Q: The target is a SIR2 family NAD-dependent protein deacylase from Clostridium, with this sequence: MYTYDIKNTIINAKNPVAFTGYKISELSGFPRLQEELNNYTLKDILTVDFFYTNTIIFYKTFIKLLNSPPVFPNYVHNILSKLNFTIITENFDSLHQKAGSSNVIELNNNLKYLSCTQCNYVIESNLVLSNITTDEELLCSVTCPNCKTILKPKLVLLGDNINKFHIALNEIYKSDLFLIIGSNLDFWPANYLPIKAKYVNCPTIILKDDYSILKDIY

The starting design is a 65-residue minibinder: MTEDELKQLSAEELRQILEELEEELDEIEDDDSEEYNEVYDRHKKVFNILAEKIADELEEIIGNN

How does it sit on the target?

A: Every structure and every change in binding described here comes from computational prediction, with nothing measured. The binder's second and third helices lie against the target's Phe165, Trp188, Tyr192 and Ile195. The loop between those helices meets the target's Asn163, and the end of the third helix reaches its Lys208. Throughout, residues numbered up to 65 are the binder's, and higher numbers are the target's.

Q: What happens with isoleucine in place of Leu25 and phenylalanine in place of Tyr40?

A: Leu25 rests on the target's Phe165, while Tyr40 lies against Asn161, Ile162, Phe165 and Trp188, hydrogen bonding to the last. The mutant comes out behind the starting design in the prediction. Phe40 keeps the packing without the hydrogen bond, and Ile25 leaves Phe165 and only grazes His166. Either loss could be responsible.

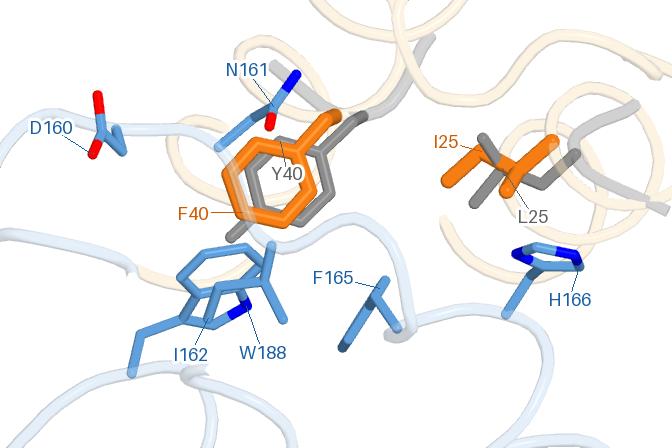
Isoleucine in place of Leu25 and phenylalanine in place of Tyr40, near Phe165, His166 and Trp188, with old side chains gray, new ones orange and target residues blue. Only one of the repeated predictions is pictured each time, with dashes for its possible hydrogen bonds; the text counts only contacts that most of the models share.

Q: And lysine in place of Leu25, alone?

A: This replaces the same second-helix contact with Phe165, and it is expected to reduce affinity sharply. Lysine hardly reaches the ring, and the binder's His43 loses contact with it too. Leucine's shape and nonpolar surface probably suit this aromatic patch, so the starting design stays.

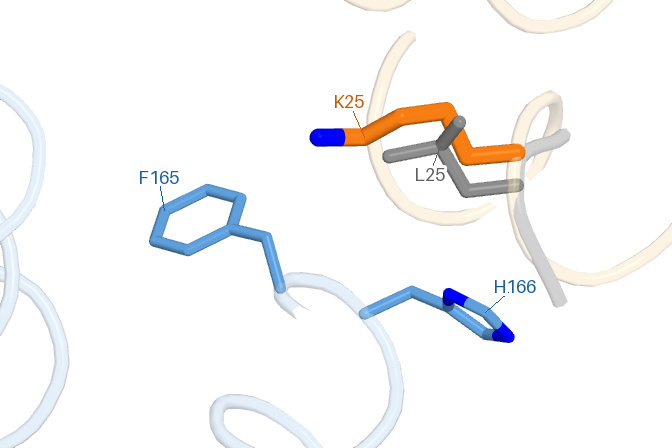
Lysine in place of Leu25, with the target's Phe165 and His166.

Q: What about glutamine in place of Leu58 with tyrosine in place of Asn65?

A: Leu58, in the third helix, leans on the target's Ile195, and the terminal Asn65 brushes Ile206 and Lys208. The prediction puts this pair behind the starting design. Gln58 still meets Ile195 and Tyr65 finds Ile205. A polar amide may be a poorer partner for Ile195, but the two effects cannot be separated.

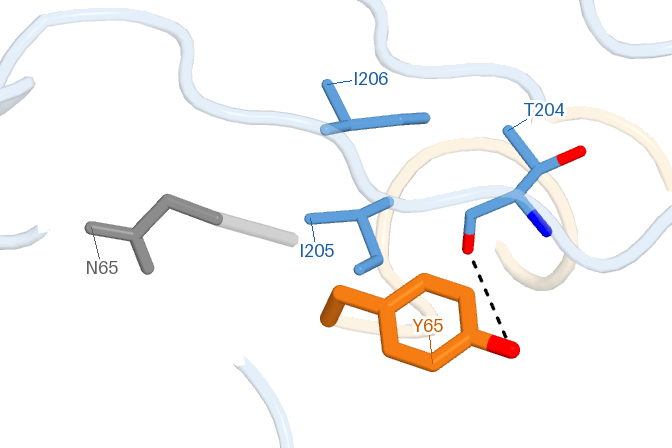
Tyrosine in place of Asn65, near the target's Ile205 and Ile206, with the old binder laid onto the new pose.

Q: What does aspartate in place of Asn64 do?

A: Asn64, in the binder's tail, has only glancing contact with Ile206 and Lys208. Predicted affinity is about unchanged, and the mutation is not kept. The aspartate has no lasting contact with the target, suggesting that this side chain contributes little.

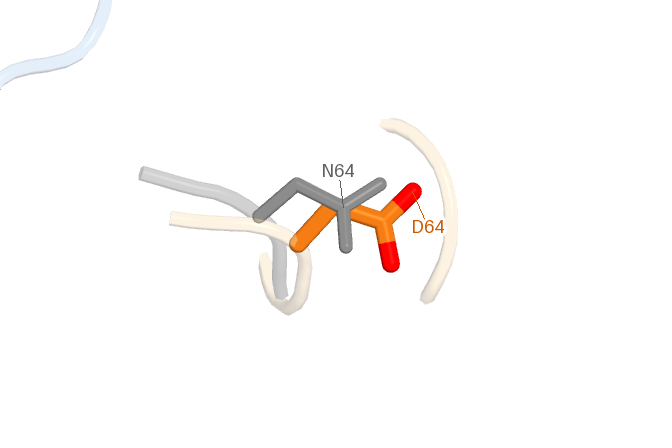
Aspartate in place of Asn64, with no target residue close enough to be drawn.

Q: How about phenylalanine in place of Tyr36 and glutamine in place of Glu57?

A: Tyr36, early in the third helix, packs and hydrogen bonds with the target's Asn163 and His166, and Glu57 forms a salt bridge with Lys198. Together the mutations are expected to reduce affinity, and both are dropped. Phe36 retains only the packing against His166, while Gln57 loses steady contact. The missing polar interactions at either site could explain the result.

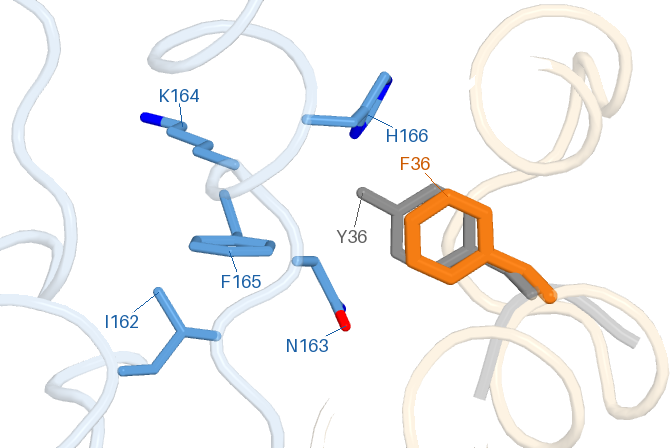
Phenylalanine in place of Tyr36, beside the target's Asn163 and His166.

Q: What about aspartate in place of Glu22?

A: Glu22, in the second helix, lies against Leu169, Tyr192 and Lys196, with a hydrogen bond to the tyrosine and a salt bridge to the lysine. This mutant comes out ahead in the prediction and becomes the best design so far. Asp22 preserves both polar links, though it no longer packs against Lys196. Elsewhere, the hydrogen bond with Trp188 passes from the binder's Tyr40 to His43, and Tyr40 bonds to the backbone of Ile162. The shorter acid may let the helices settle more favorably.

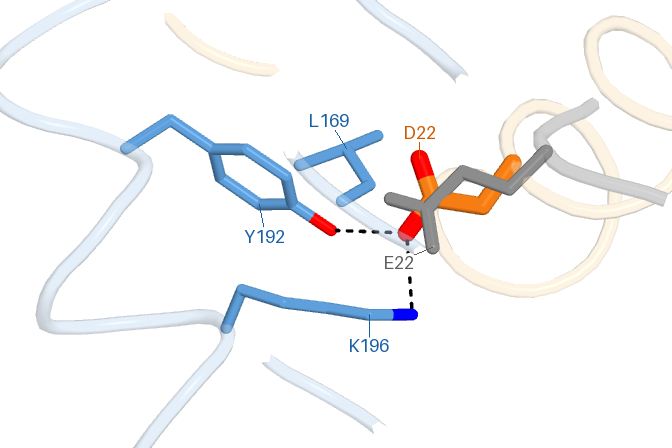
Aspartate in place of Glu22, with the target's Leu169, Tyr192 and Lys196.

Q: With Asp22 carried forward, what does lysine in place of Asp32 do?

A: In this design, the loop residue Asp32 only skims Asn163. The mutant falls far behind in the prediction. Lysine skims the same residue, and His43 loses its hydrogen bond to Trp188. The local contacts do not explain so large an effect, though reversing a charge might disturb the loop or its electrostatic fit to the target.

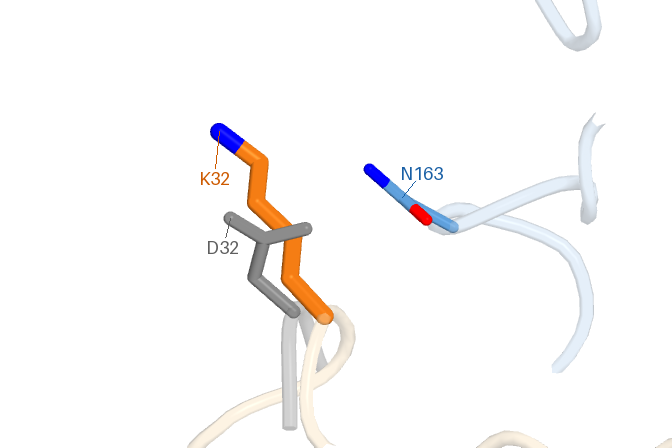
Lysine in place of Asp32, near the target's Asn163.

Q: And glutamine in place of Glu57 together with serine in place of Ile62?

A: Glu57 pairs with Lys198, and Ile62, at the end of the third helix, nestles among Leu185, Asn191 and Pro194. This combination is expected to reduce affinity greatly. Ser62 keeps a backbone hydrogen bond to Lys208 but loses the packing, and the salt bridge disappears. Both losses plausibly matter, although neither mutation is seen alone.

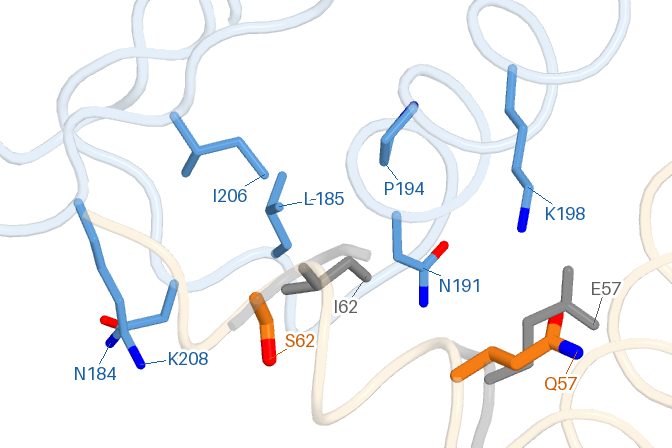
Serine in place of Ile62 and glutamine in place of Glu57, with the target's Leu185, Asn191, Pro194, Lys198 and Lys208.

Q: What happens with asparagine in place of Asp41?

A: Asp41, in the third helix, makes marginal contact with Asn161 in the best design so far. The two designs come out about level in the prediction, so Asp41 stays. Asparagine makes the same faint contact, which suggests that the charge matters little here.

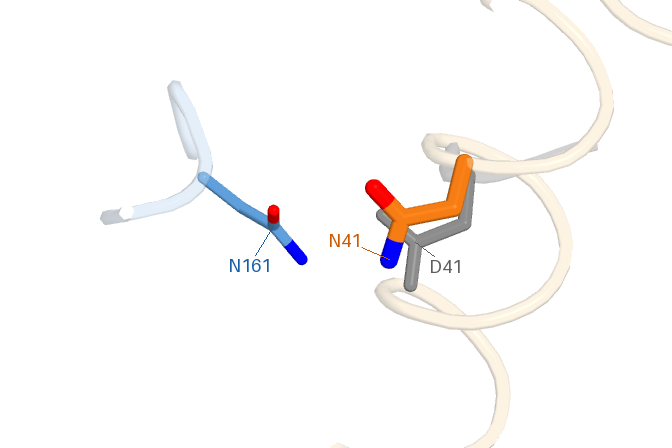
Asparagine in place of Asp41, near the target's Asn161.

Q: And methionine in place of Tyr36?

A: Tyr36 still packs and hydrogen bonds with Asn163 and His166. Affinity is expected to stay much the same, and the tyrosine is retained. Met36 keeps only the packing against His166, but the binder's Leu25 gains contact with that histidine and Asp31 hydrogen bonds to it. Such adjustments may compensate, so the tyrosine's hydrogen bonds appear replaceable.

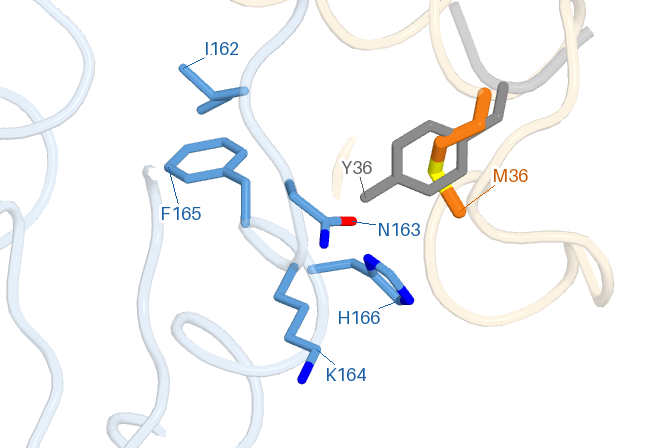
Methionine in place of Tyr36, beside the target's Asn163 and His166.

Q: What about leucine in place of Phe47?

A: Phe47, midway along the third helix, sits among the target's Trp188, Asn191, Tyr192 and Ile195. The prediction places the mutant far behind the best design so far. It yields no reliable placement of the binder, so new contacts cannot be described. Leucine probably lacks the size and flat face needed to fill this central site.

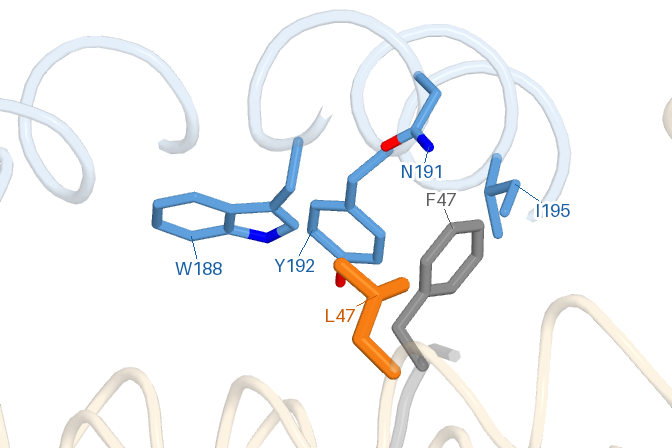
Leucine in place of Phe47, with the target's Trp188, Asn191, Tyr192 and Ile195.

Q: How does glutamate in place of Arg15 fare?

A: Arg15, in the second helix, lies against the target's Tyr199. The mutation is expected to reduce affinity substantially and is not kept. Glutamate makes no stable contact with the target. Arginine's long, positive side chain likely suits the aromatic ring in a way that a shorter acid cannot match.

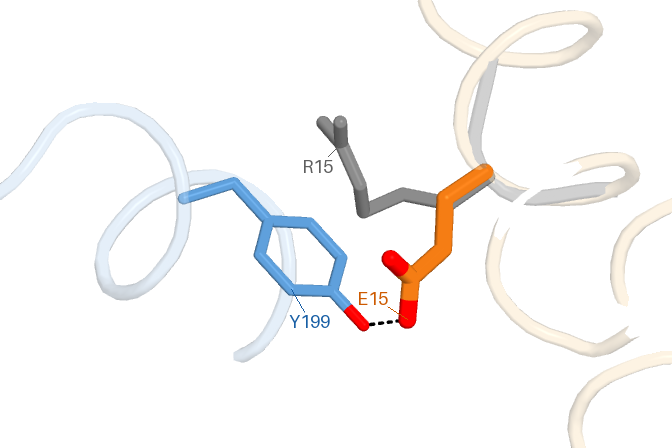
Glutamate in place of Arg15, near the target's Tyr199.

Q: What about aspartate in place of Asn48 with phenylalanine in place of Asn65?

A: Asn48, in the third helix, just grazes Trp188, and Asn65 now has no steady partner. The pair comes out far behind in the prediction. Phe65 gains packing against Ile206, but Asp48 is out of contact, Asp22 stops packing against Tyr192, and His43 loses its bond to Trp188. Those central losses may outweigh the gain at the tail, though which mutation causes them is unclear.

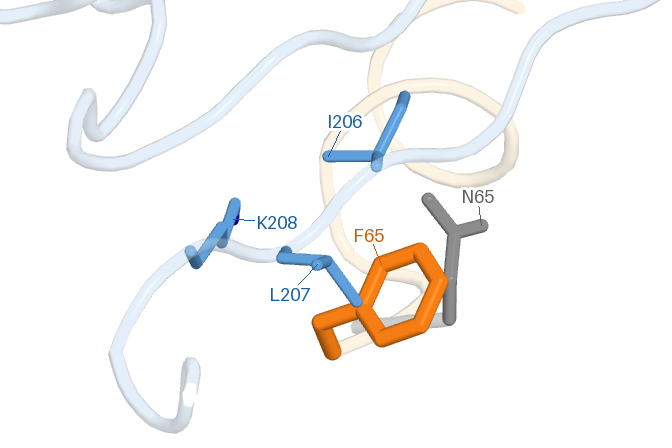
Phenylalanine in place of Asn65, near the target's Ile206 and Lys208, with the old binder laid onto the new pose.

Q: And histidine in place of Leu50?

A: Leu50, in the third helix, scarcely reaches Tyr199. Histidine is expected to enhance affinity, and it joins Asp22 in the best design so far. Its ring rests against Tyr199 and hydrogen bonds to it. The likely advantage is that histidine offers both a flat surface and a polar atom to a tyrosine that can use both.

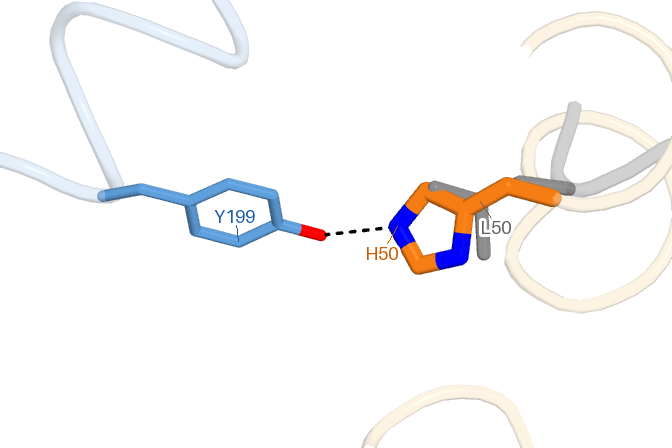
Histidine in place of Leu50, with the target's Tyr199.

Q: What does leucine in place of Ile62 do?

A: Ile62 fits against Leu185, Asn191 and Pro194 while its backbone bonds to Lys208. In the prediction this mutant lands behind, so isoleucine stays. Leucine keeps the backbone bond and the contact with Leu185 but loses Asn191 and Pro194. Since the two side chains are the same size, the position of the branch seems to matter.

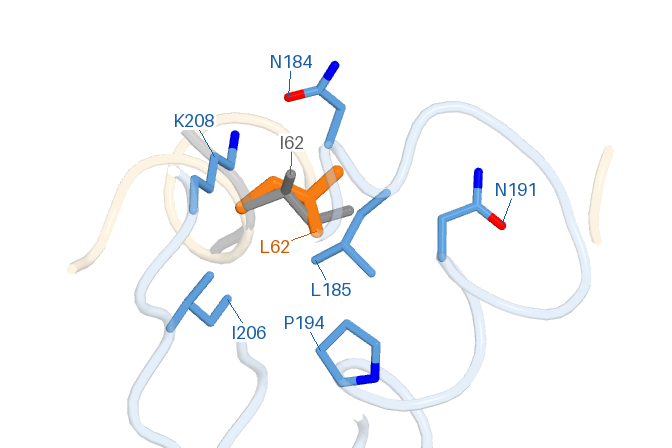
Leucine in place of Ile62, with the target's Leu185, Asn191, Pro194 and Lys208.

Q: What about glutamate in place of Asp22, restoring the original residue?

A: Asp22 touches Leu169, hydrogen bonds to Tyr192 and forms a salt bridge with Lys196. Going back is expected to reduce affinity, so aspartate remains. Glutamate keeps these interactions and adds packing against Lys196, yet the bond between His43 and Trp188 disappears. This supports the idea that the acid's length affects how the rest of the interface fits.

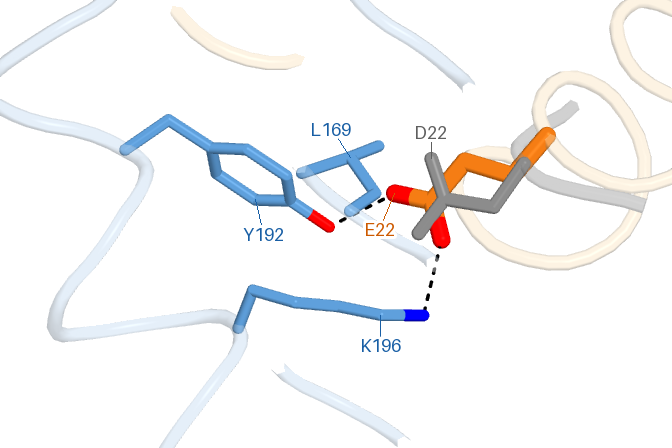
Glutamate in place of Asp22, with the target's Leu169, Tyr192 and Lys196.

Q: How about serine in place of Asp31 and glycine in place of Lys44?

A: Asp31, in the loop, contacts Asn163 and His166, and Lys44, in the third helix, lies against Trp188. The mutant comes out ahead in the prediction, and both mutations are carried forward. Ser31 touches Asn163 and hydrogen bonds to its backbone, a bond that Tyr36 gives up. Gly44 hardly meets Trp188, while Asp41 gains a hydrogen bond to Asn161. The loop may sit better, or removing the lysine may help, but neither mutation can be credited alone.

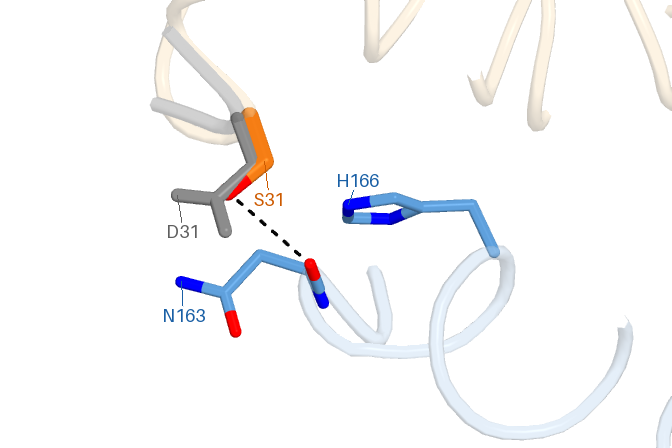
Serine in place of Asp31, near the target's Asn163 and His166.

Q: What happens with histidine in place of Leu18?

A: Leu18, in the second helix, now makes only light contact with Tyr192. The mutation is expected to reduce affinity by a wide margin and is dropped. His18 does press against Tyr192, but hydrogen bonds rearrange elsewhere: Tyr40 switches from Ile162 to Trp188, and Asp41 loses Asn161. His43 also comes away from Phe165. The polar ring may gain its contact by shifting the binder into a poorer fit.

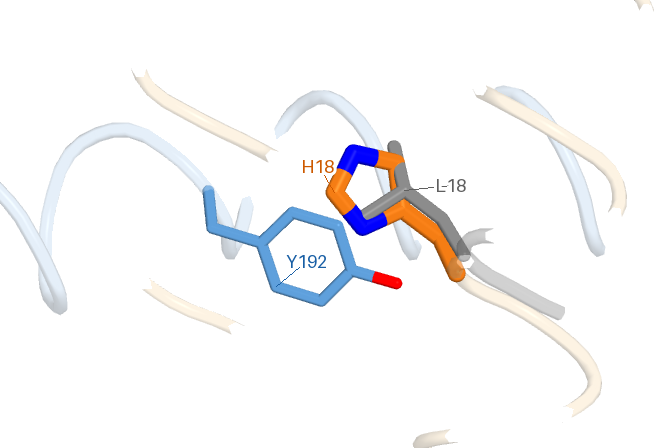
Histidine in place of Leu18, with the target's Tyr192.

Q: Which design is the best overall?

A: It has aspartate in place of Glu22, serine in place of Asp31, glycine in place of Lys44 and histidine in place of Leu50. It comes out far ahead of the starting design in the prediction, with a confidently modelled interface.

Its sequence is: MTEDELKQLSAEELRQILEELDEELDEIEDSDSEEYNEVYDRHGKVFNIHAEKIADELEEIIGNN

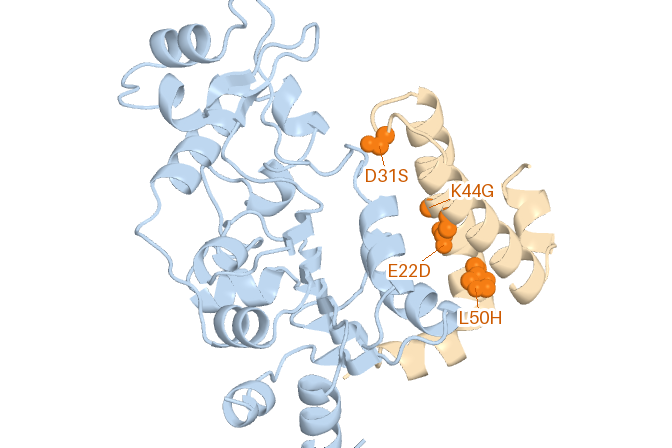
The whole final complex, with the target pale blue, the binder pale orange and the side chains that differ from the start as orange spheres.

Q: What does this target want from a binder?

A: The predictions favor well-fitted nonpolar side chains: aromatic Phe47 among the target's Trp188, Tyr192 and Ile195, Leu25 on Phe165, and Ile62 against Leu185, Asn191 and Pro194. The binder's Tyr40 and His43 cover Phe165 and Trp188. Around this core, they favor a short acid at position 22 for Tyr192 and Lys196, and both Arg15 and His50 against Tyr199. Ser31 and Gly44 are favored as a pair, and the case for keeping Tyr40, Glu57 and Leu58 also rests on paired mutations. Positions 36, 41 and 64 tolerate some change.

The predictions argue against reversing the charge at position 15 or 32, putting lysine at 25 or histidine at 18, shrinking Phe47, or moving the branch of Ile62. An added contact appears to help most when it leaves the rest of the interface undisturbed.